# Reading the edits to a minibinder for a GIY-YIG nuclease

The starting design is a 94-residue minibinder, rich in lysine and glutamate, with two helices joined by a serine- and glycine-rich linker. Its target is a GIY-YIG nuclease family protein from Veillonella, or possibly one domain of it. At the outset, modelling cannot place the binder reliably on that target.

Target sequence: MHYIYLVRCSDDSLYCGWTTDLKRRIDAHNGHIPGGAKYTRGRRPVTLVYAESFHQKQEAQRREYAIKRMTKTKKLRLIKGAK

Starting design: SSEEEEEKAKKLKKKLTKMFDKLMDQQDKLKEKFMKLLEKLDSSGSGSGAKKIKKKIKKVEKKMDKVDKKLQKLESAAESGDEEEIEEVLEELQ

All structures here are computed, and every effect on binding is a prediction drawn from them, never a measurement. Each mutant is built from and compared with the best design so far, called the parent. Edits always refer to binder residues.

## K31H+F34L+D68Y

Q: Compare the K31H+F34L+D68Y mutant with its parent: which is predicted to bind more tightly?

A: The parent. The edits remove a positive charge and an aromatic ring from the first helix, and swap an acid for tyrosine on the second. Neither design settles into a dependable position, so contacts cannot explain the difference.

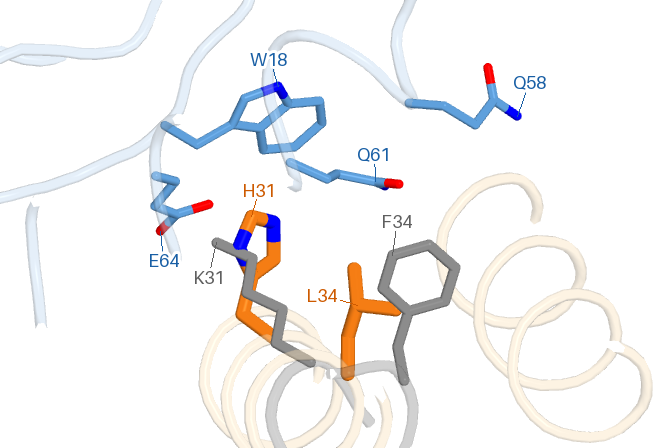
K31H and F34L near target W18, Q58, Q61 and E64, with old side chains in gray, new ones in orange and target residues in blue. The close-ups each come from a single predicted structure, whose polar contacts are dashed; the discussion ignores those that don't recur across predictions.

## K31D+E79D

Q: Is K31D+E79D likely to strengthen binding?

A: No, it is predicted to weaken it. K31D reverses a charge on the first helix, while E79D shortens an acid on the second. The binder's placement remains uncertain, and neither edit can be singled out.

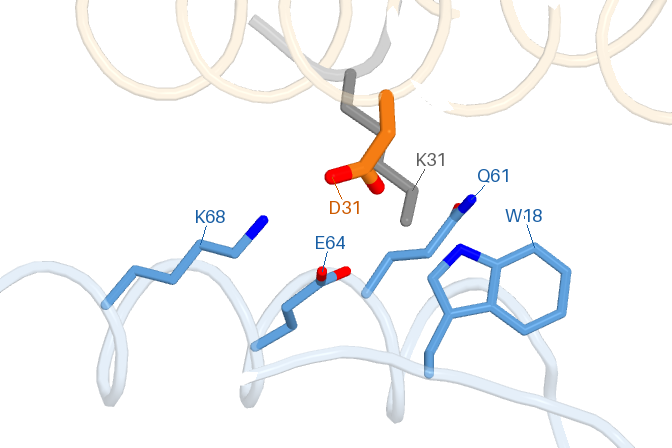
K31D with target W18, Q61, E64 and K68.

## Q27V+L38Y+S76E

Q: Is the Q27V+L38Y+S76E mutant worth pursuing for binding?

A: No, it is expected to bind worse. The first helix receives a branched hydrophobic side chain and a bulky aromatic one, and the second gains a negative charge. With no trustworthy arrangement of the complex, the cause stays open.

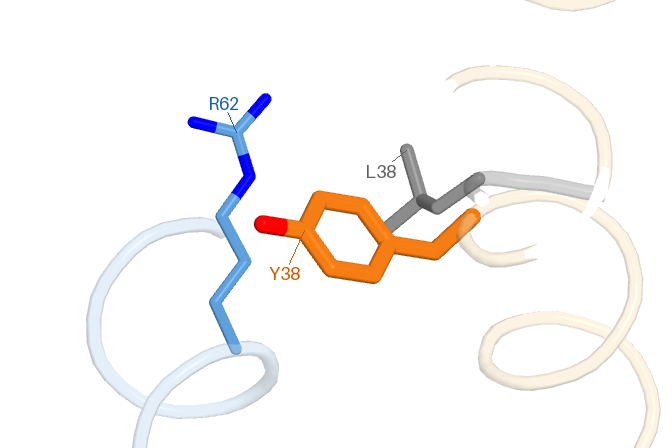
L38Y beside target R62.

## F20M+D21Q+M35F

Q: Is the F20M+D21Q+M35F mutant expected to keep, gain or lose binding?

A: It is likely to lose binding. All three edits lie on the first helix, removing a ring at 20 and a charge at 21 while adding a ring at 35. There are again no reliable contacts to interpret, and the starting design remains the parent.

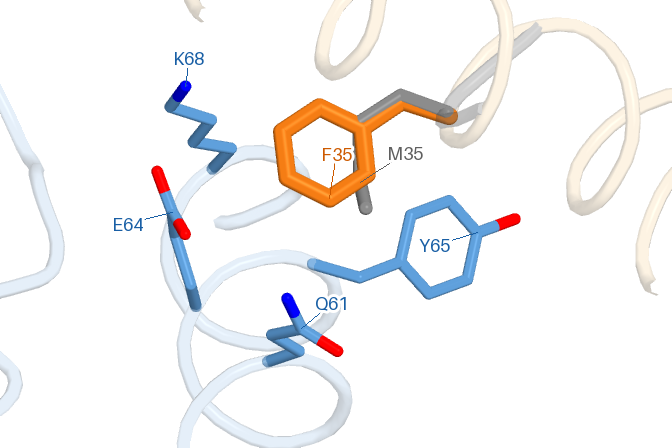
M35F with target Q61, E64, Y65 and K68, the old binder laid onto the new pose.

## M64Q+E75Q

Q: Does M64Q+E75Q leave predicted binding unchanged?

A: No, predicted binding goes up, and the binder now takes a well-defined position. Both edits are on the second helix. Binder Q64 hydrogen-bonds to target Q61, and binder Q75 to the backbone of target P34, in a loop.

Glutamine's amide can donate a hydrogen bond, which methionine and ionized glutamate cannot. That may help fix the binder in place, though the share of each edit is unknown. Both are carried forward.

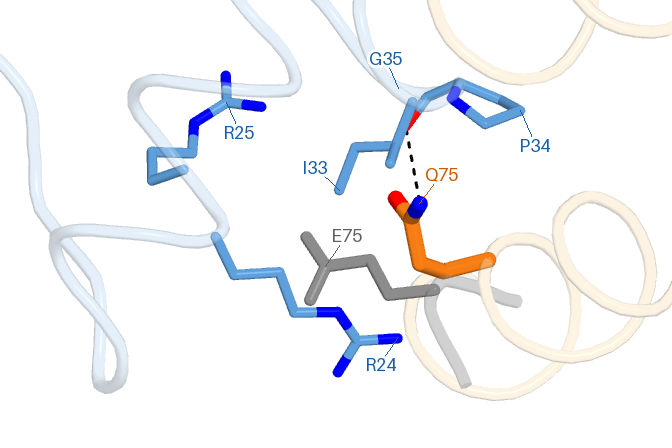
E75Q with target R24, R25, I33, P34 and G35.

## E32D+L38Q+Q75S

Q: Were the binder to carry E32D+L38Q+Q75S, how would it fare relative to the parent?

A: Likely on par in predicted binding. Binder position 32 has no lasting contact with either acid, and Q38 rests against target R62 as leucine does. On the second helix, S75 gives up the hydrogen bond to the target's P34 backbone and makes one to target R24. One polar contact may be replacing another. The parent stays.

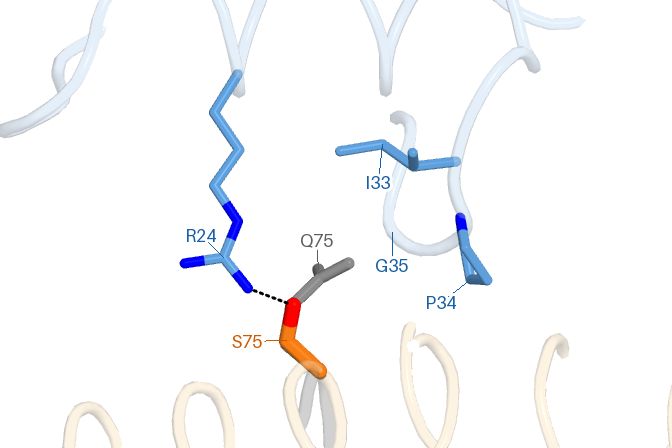
Q75S with target R24, I33, P34 and G35.

## E61H+Q64S

Q: Compare the E61H+Q64S mutant with its parent: which is modelled as the tighter binder?

A: The parent. Binder E61 hydrogen-bonds to target Q58, whereas H61 leans on Q58 and bonds to target Q61. The short S64 leaves target Q61 for target K57. On the other helix, binder F34 loses its packing against Q58.

Both new side chains find partners, so having hydrogen bonds is evidently not enough. The parent's arrangement may simply fit this target helix better.

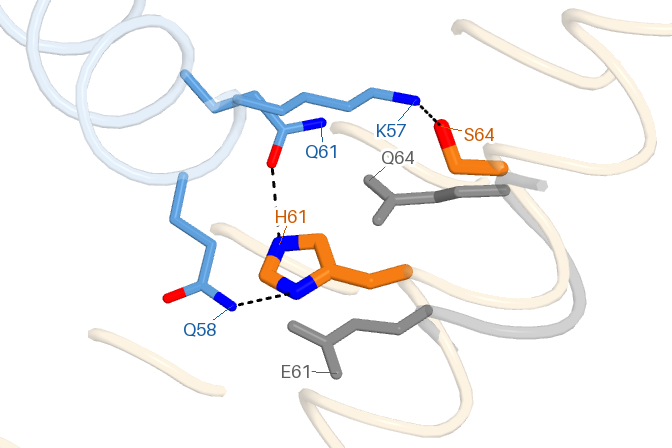
Q64S and E61H with target K57, Q58 and Q61.

## E39A

Q: Is E39A likely to strengthen binding?

A: No, it is predicted to be neutral. Binder E39, on the first helix, forms a salt bridge with target R69, while alanine makes no persistent contact. The bridge seems to add little, perhaps because water satisfies both charges nearly as well. The edit is not kept.

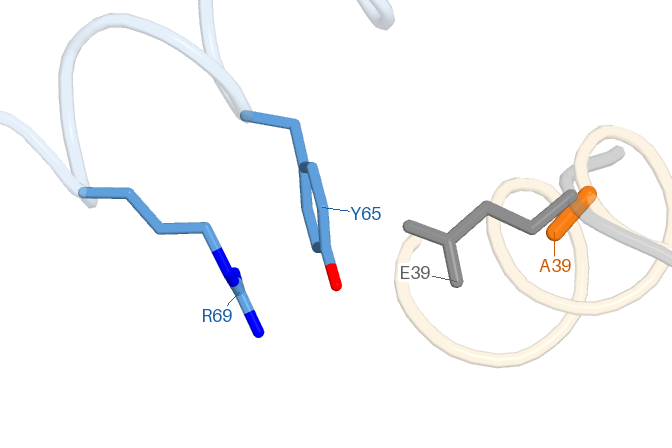
E39A with target Y65 and R69.

## L38V

Q: Is the L38V mutant worth pursuing for binding?

A: Yes, it is predicted to bind better. Binder L38 lies against target R62, and the shorter valine only grazes it. Less contact does not itself explain a gain. A compact side chain may leave the arginine more room, which would fit the earlier mutants carrying glutamine or tyrosine here, neither of which improves. V38 joins the parent.

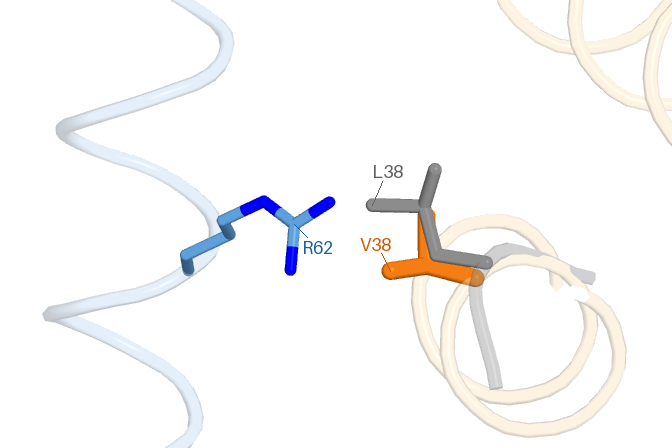
L38V beside target R62.

## M24Q+I57E+S76D

Q: Is the M24Q+I57E+S76D mutant expected to keep, gain or lose binding?

A: It is likely to gain binding. On the first helix, M24 rests on the target's G35 and G36, while Q24 hydrogen-bonds to their backbone. Glycines leave their backbone accessible, which suits an amide. On the second helix, S76 only brushes target R24, while D76 forms a salt bridge with it. Binder position 57 has no stable contact before or after.

Binder E61 also gains packing against target Q58, and binder Q75 against target R24. The new polar pairings plausibly help, but no edit is tested alone. All three are carried forward.

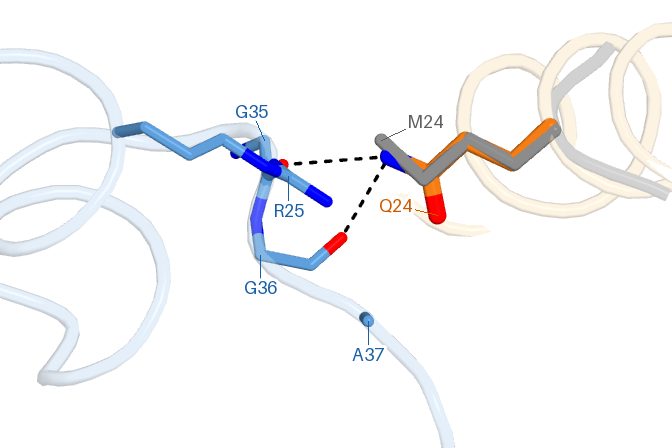
M24Q with target R25, G35, G36 and A37.

## K10A

Q: Does K10A leave predicted binding unchanged?

A: Yes, essentially unchanged. Binder position 10, early in the first helix, makes no sustained contact with the target as lysine or alanine, so there is probably little to gain or lose. The parent keeps K10.

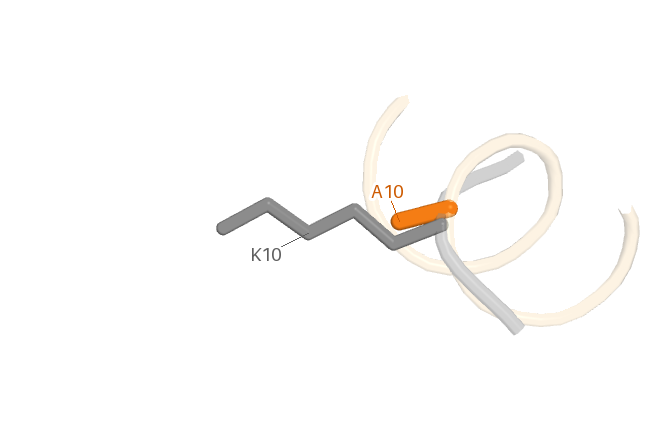
K10A, with no target residue close enough to be drawn.

## E61L

Q: Were the binder to carry E61L, how would it fare relative to the parent?

A: It is expected to bind about as well. Leucine keeps the packing against target Q58 but cannot make glutamate's hydrogen bond to it. Elsewhere, binder Q64 comes to rest on target K57, and binder E39 stops pressing on target Y65. The hydrogen bond appears dispensable, or these shifts offset its loss. E61 stays.

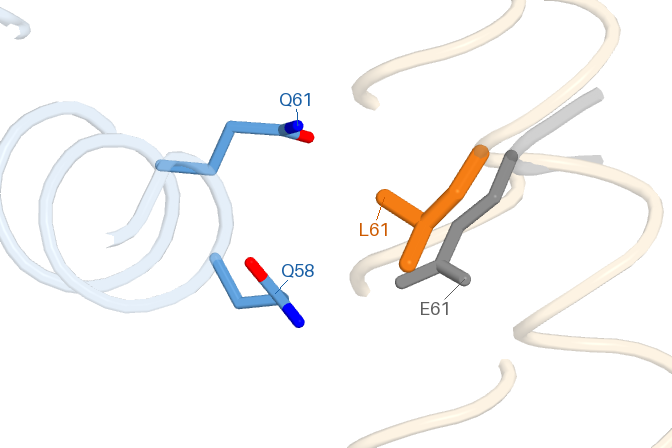
E61L with target Q58 and Q61.

## F20W+Q24N+Q75M

Q: Compare the F20W+Q24N+Q75M mutant with its parent: which is predicted to bind more tightly?

A: The parent, by a wide margin. Binder F20 covers target P34 and G35. The larger W20 keeps G35 and hydrogen-bonds to the target's G36 backbone, but loses P34. N24, one carbon shorter than glutamine, loses the backbone bonds and only skims G36. M75 still lies against target R24 but no longer bonds to the P34 backbone. Binder K31 also loses its packing with target E64.

All three edits disturb contacts with the same loop, which may account for the size of the predicted loss.

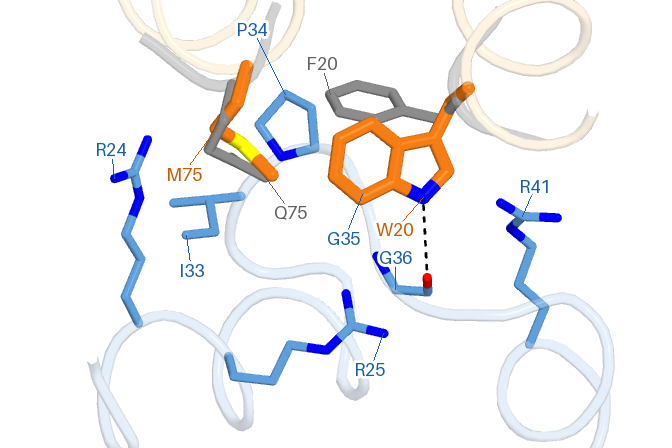
F20W and Q75M with target R24, R25, I33, P34, G35, G36 and R41.

## F20L+E32D

Q: Is F20L+E32D likely to strengthen binding?

A: No, it is predicted to weaken it greatly. Binder L20 touches target P34 but no longer G35, and D32 loses glutamate's faint contact with target Y65. Farther off, binder K31 pulls away from target E64 and the like-charged K68, and binder D68 comes off target W18.

E32D also appears in an earlier neutral mutant, so suspicion falls on F20L, although it is not isolated. A flat phenyl ring may span the proline and glycine better than leucine can.

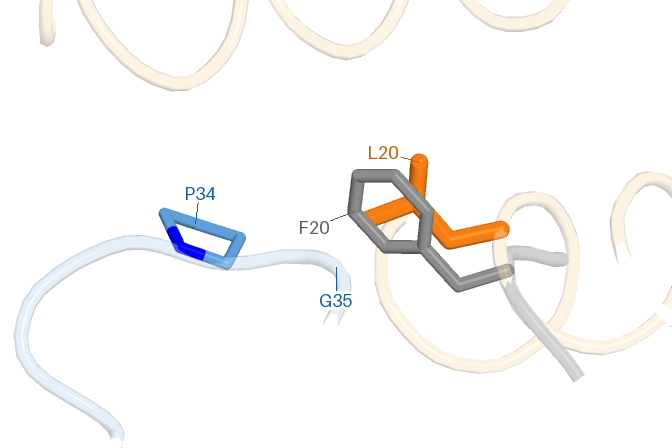
F20L with target P34 and G35.

## E39I+D68I

Q: Is the E39I+D68I mutant worth pursuing for binding?

A: Not for binding, which is predicted to stay about the same. In this parent, binder E39 both lies against target Y65 and hydrogen-bonds to it, and isoleucine keeps only the packing. On the second helix, I68 holds on to target W18 but forfeits aspartate's salt bridge with target K57.

Meanwhile, binder K31 gains contact with W18, and the backbone of binder E61 bonds to K57. These gains may balance the lost polar contacts. Neither edit is kept.

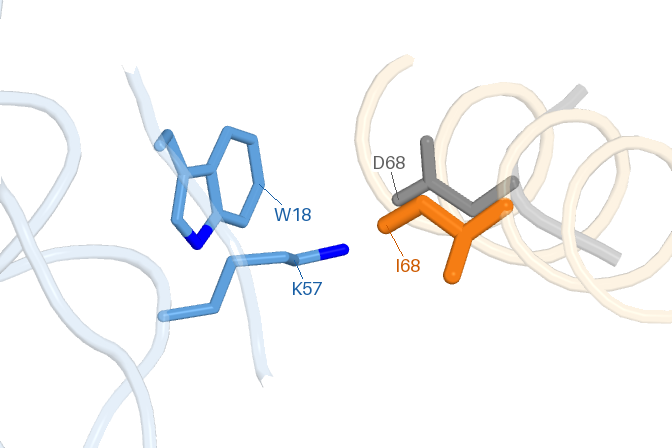
D68I with target W18 and K57.

## Q24E+Q27Y

Q: Is the Q24E+Q27Y mutant expected to keep, gain or lose binding?

A: It is likely to lose a great deal. Binder E24 forms a salt bridge with target R25 in place of the bonds to the G35 and G36 backbone. Binder Q27 hardly reaches target W18, whereas Y27 sits against it. Binder D68 loses both W18 and its bridge to target K57.

The new contacts look attractive, but the tyrosine may displace D68, and glutamate cannot donate hydrogen bonds as an amide does. Either edit could be responsible.

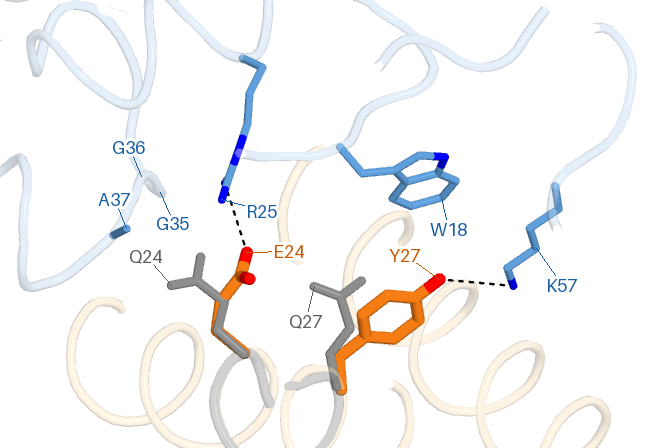
Q24E and Q27Y with target W18, R25, G35, G36, A37 and K57.

## Q24L+E79Q

Q: Does Q24L+E79Q leave predicted binding unchanged?

A: No, predicted binding goes down. Binder L24 cannot hydrogen-bond through its side chain and makes only glancing contact with target R25, G35, G36 and A37. On the second helix, Q79 still rests on target I33, but glutamate's salt bridge with target R24 becomes a hydrogen bond. Binder E61 also loses its packing against target Q58. Each edit gives up a polar pairing, so both may contribute.

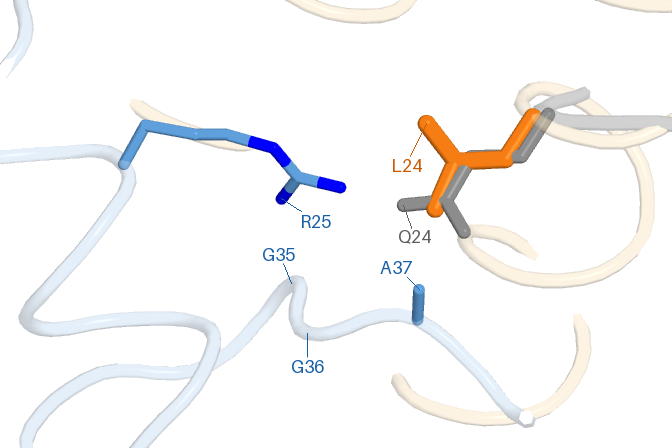
Q24L with target R25, G35, G36 and A37.

## The resulting design

The best design carries M24Q+L38V+I57E+M64Q+E75Q+S76D. It is predicted to bind far better than the start, and its interface is modelled with confidence.

Final design: SSEEEEEKAKKLKKKLTKMFDKLQDQQDKLKEKFMKLVEKLDSSGSGSGAKKIKKKEKKVEKKQDKVDKKLQKLQDAAESGDEEEIEEVLEELQ

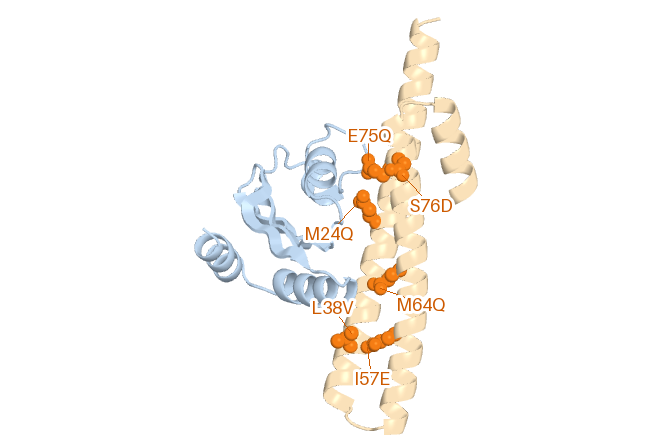
The whole final complex, with the target in pale blue, the binder in pale orange and side chains that differ from the start as orange spheres.

## What this target wants

The predictions favor a close fit to the target's loop from I33 to G36. Phenylalanine at binder position 20 covers P34 and G35, glutamine at 24 bonds to the glycine backbone, and glutamine at 75 bonds to the P34 backbone, with binder A78 against the proline. Every mutant replacing F20 or Q24 is predicted to bind worse, though always with other edits present.

The models also place acids opposite the target's basic residues: binder D76 and E79 at R24, D21 at R41, and D65 and D68 at K57. Along the target's helix, they favor glutamine at binder position 64 for Q61 and a compact valine at 38 beside R62. Binder F34 lies against target Q58 and Q61, M35 against R62 and Y65, and K31 pairs with E64. Binder positions 10 and 39 look tolerant, 61 accepts leucine, and 68 accepts isoleucine alongside E39I.

The predictions argue against resizing the ring at 20, shortening or removing the amide at 24, and crowding target W18 from position 27. Above all, they disfavor gaining a new contact at the expense of the fit to the loop.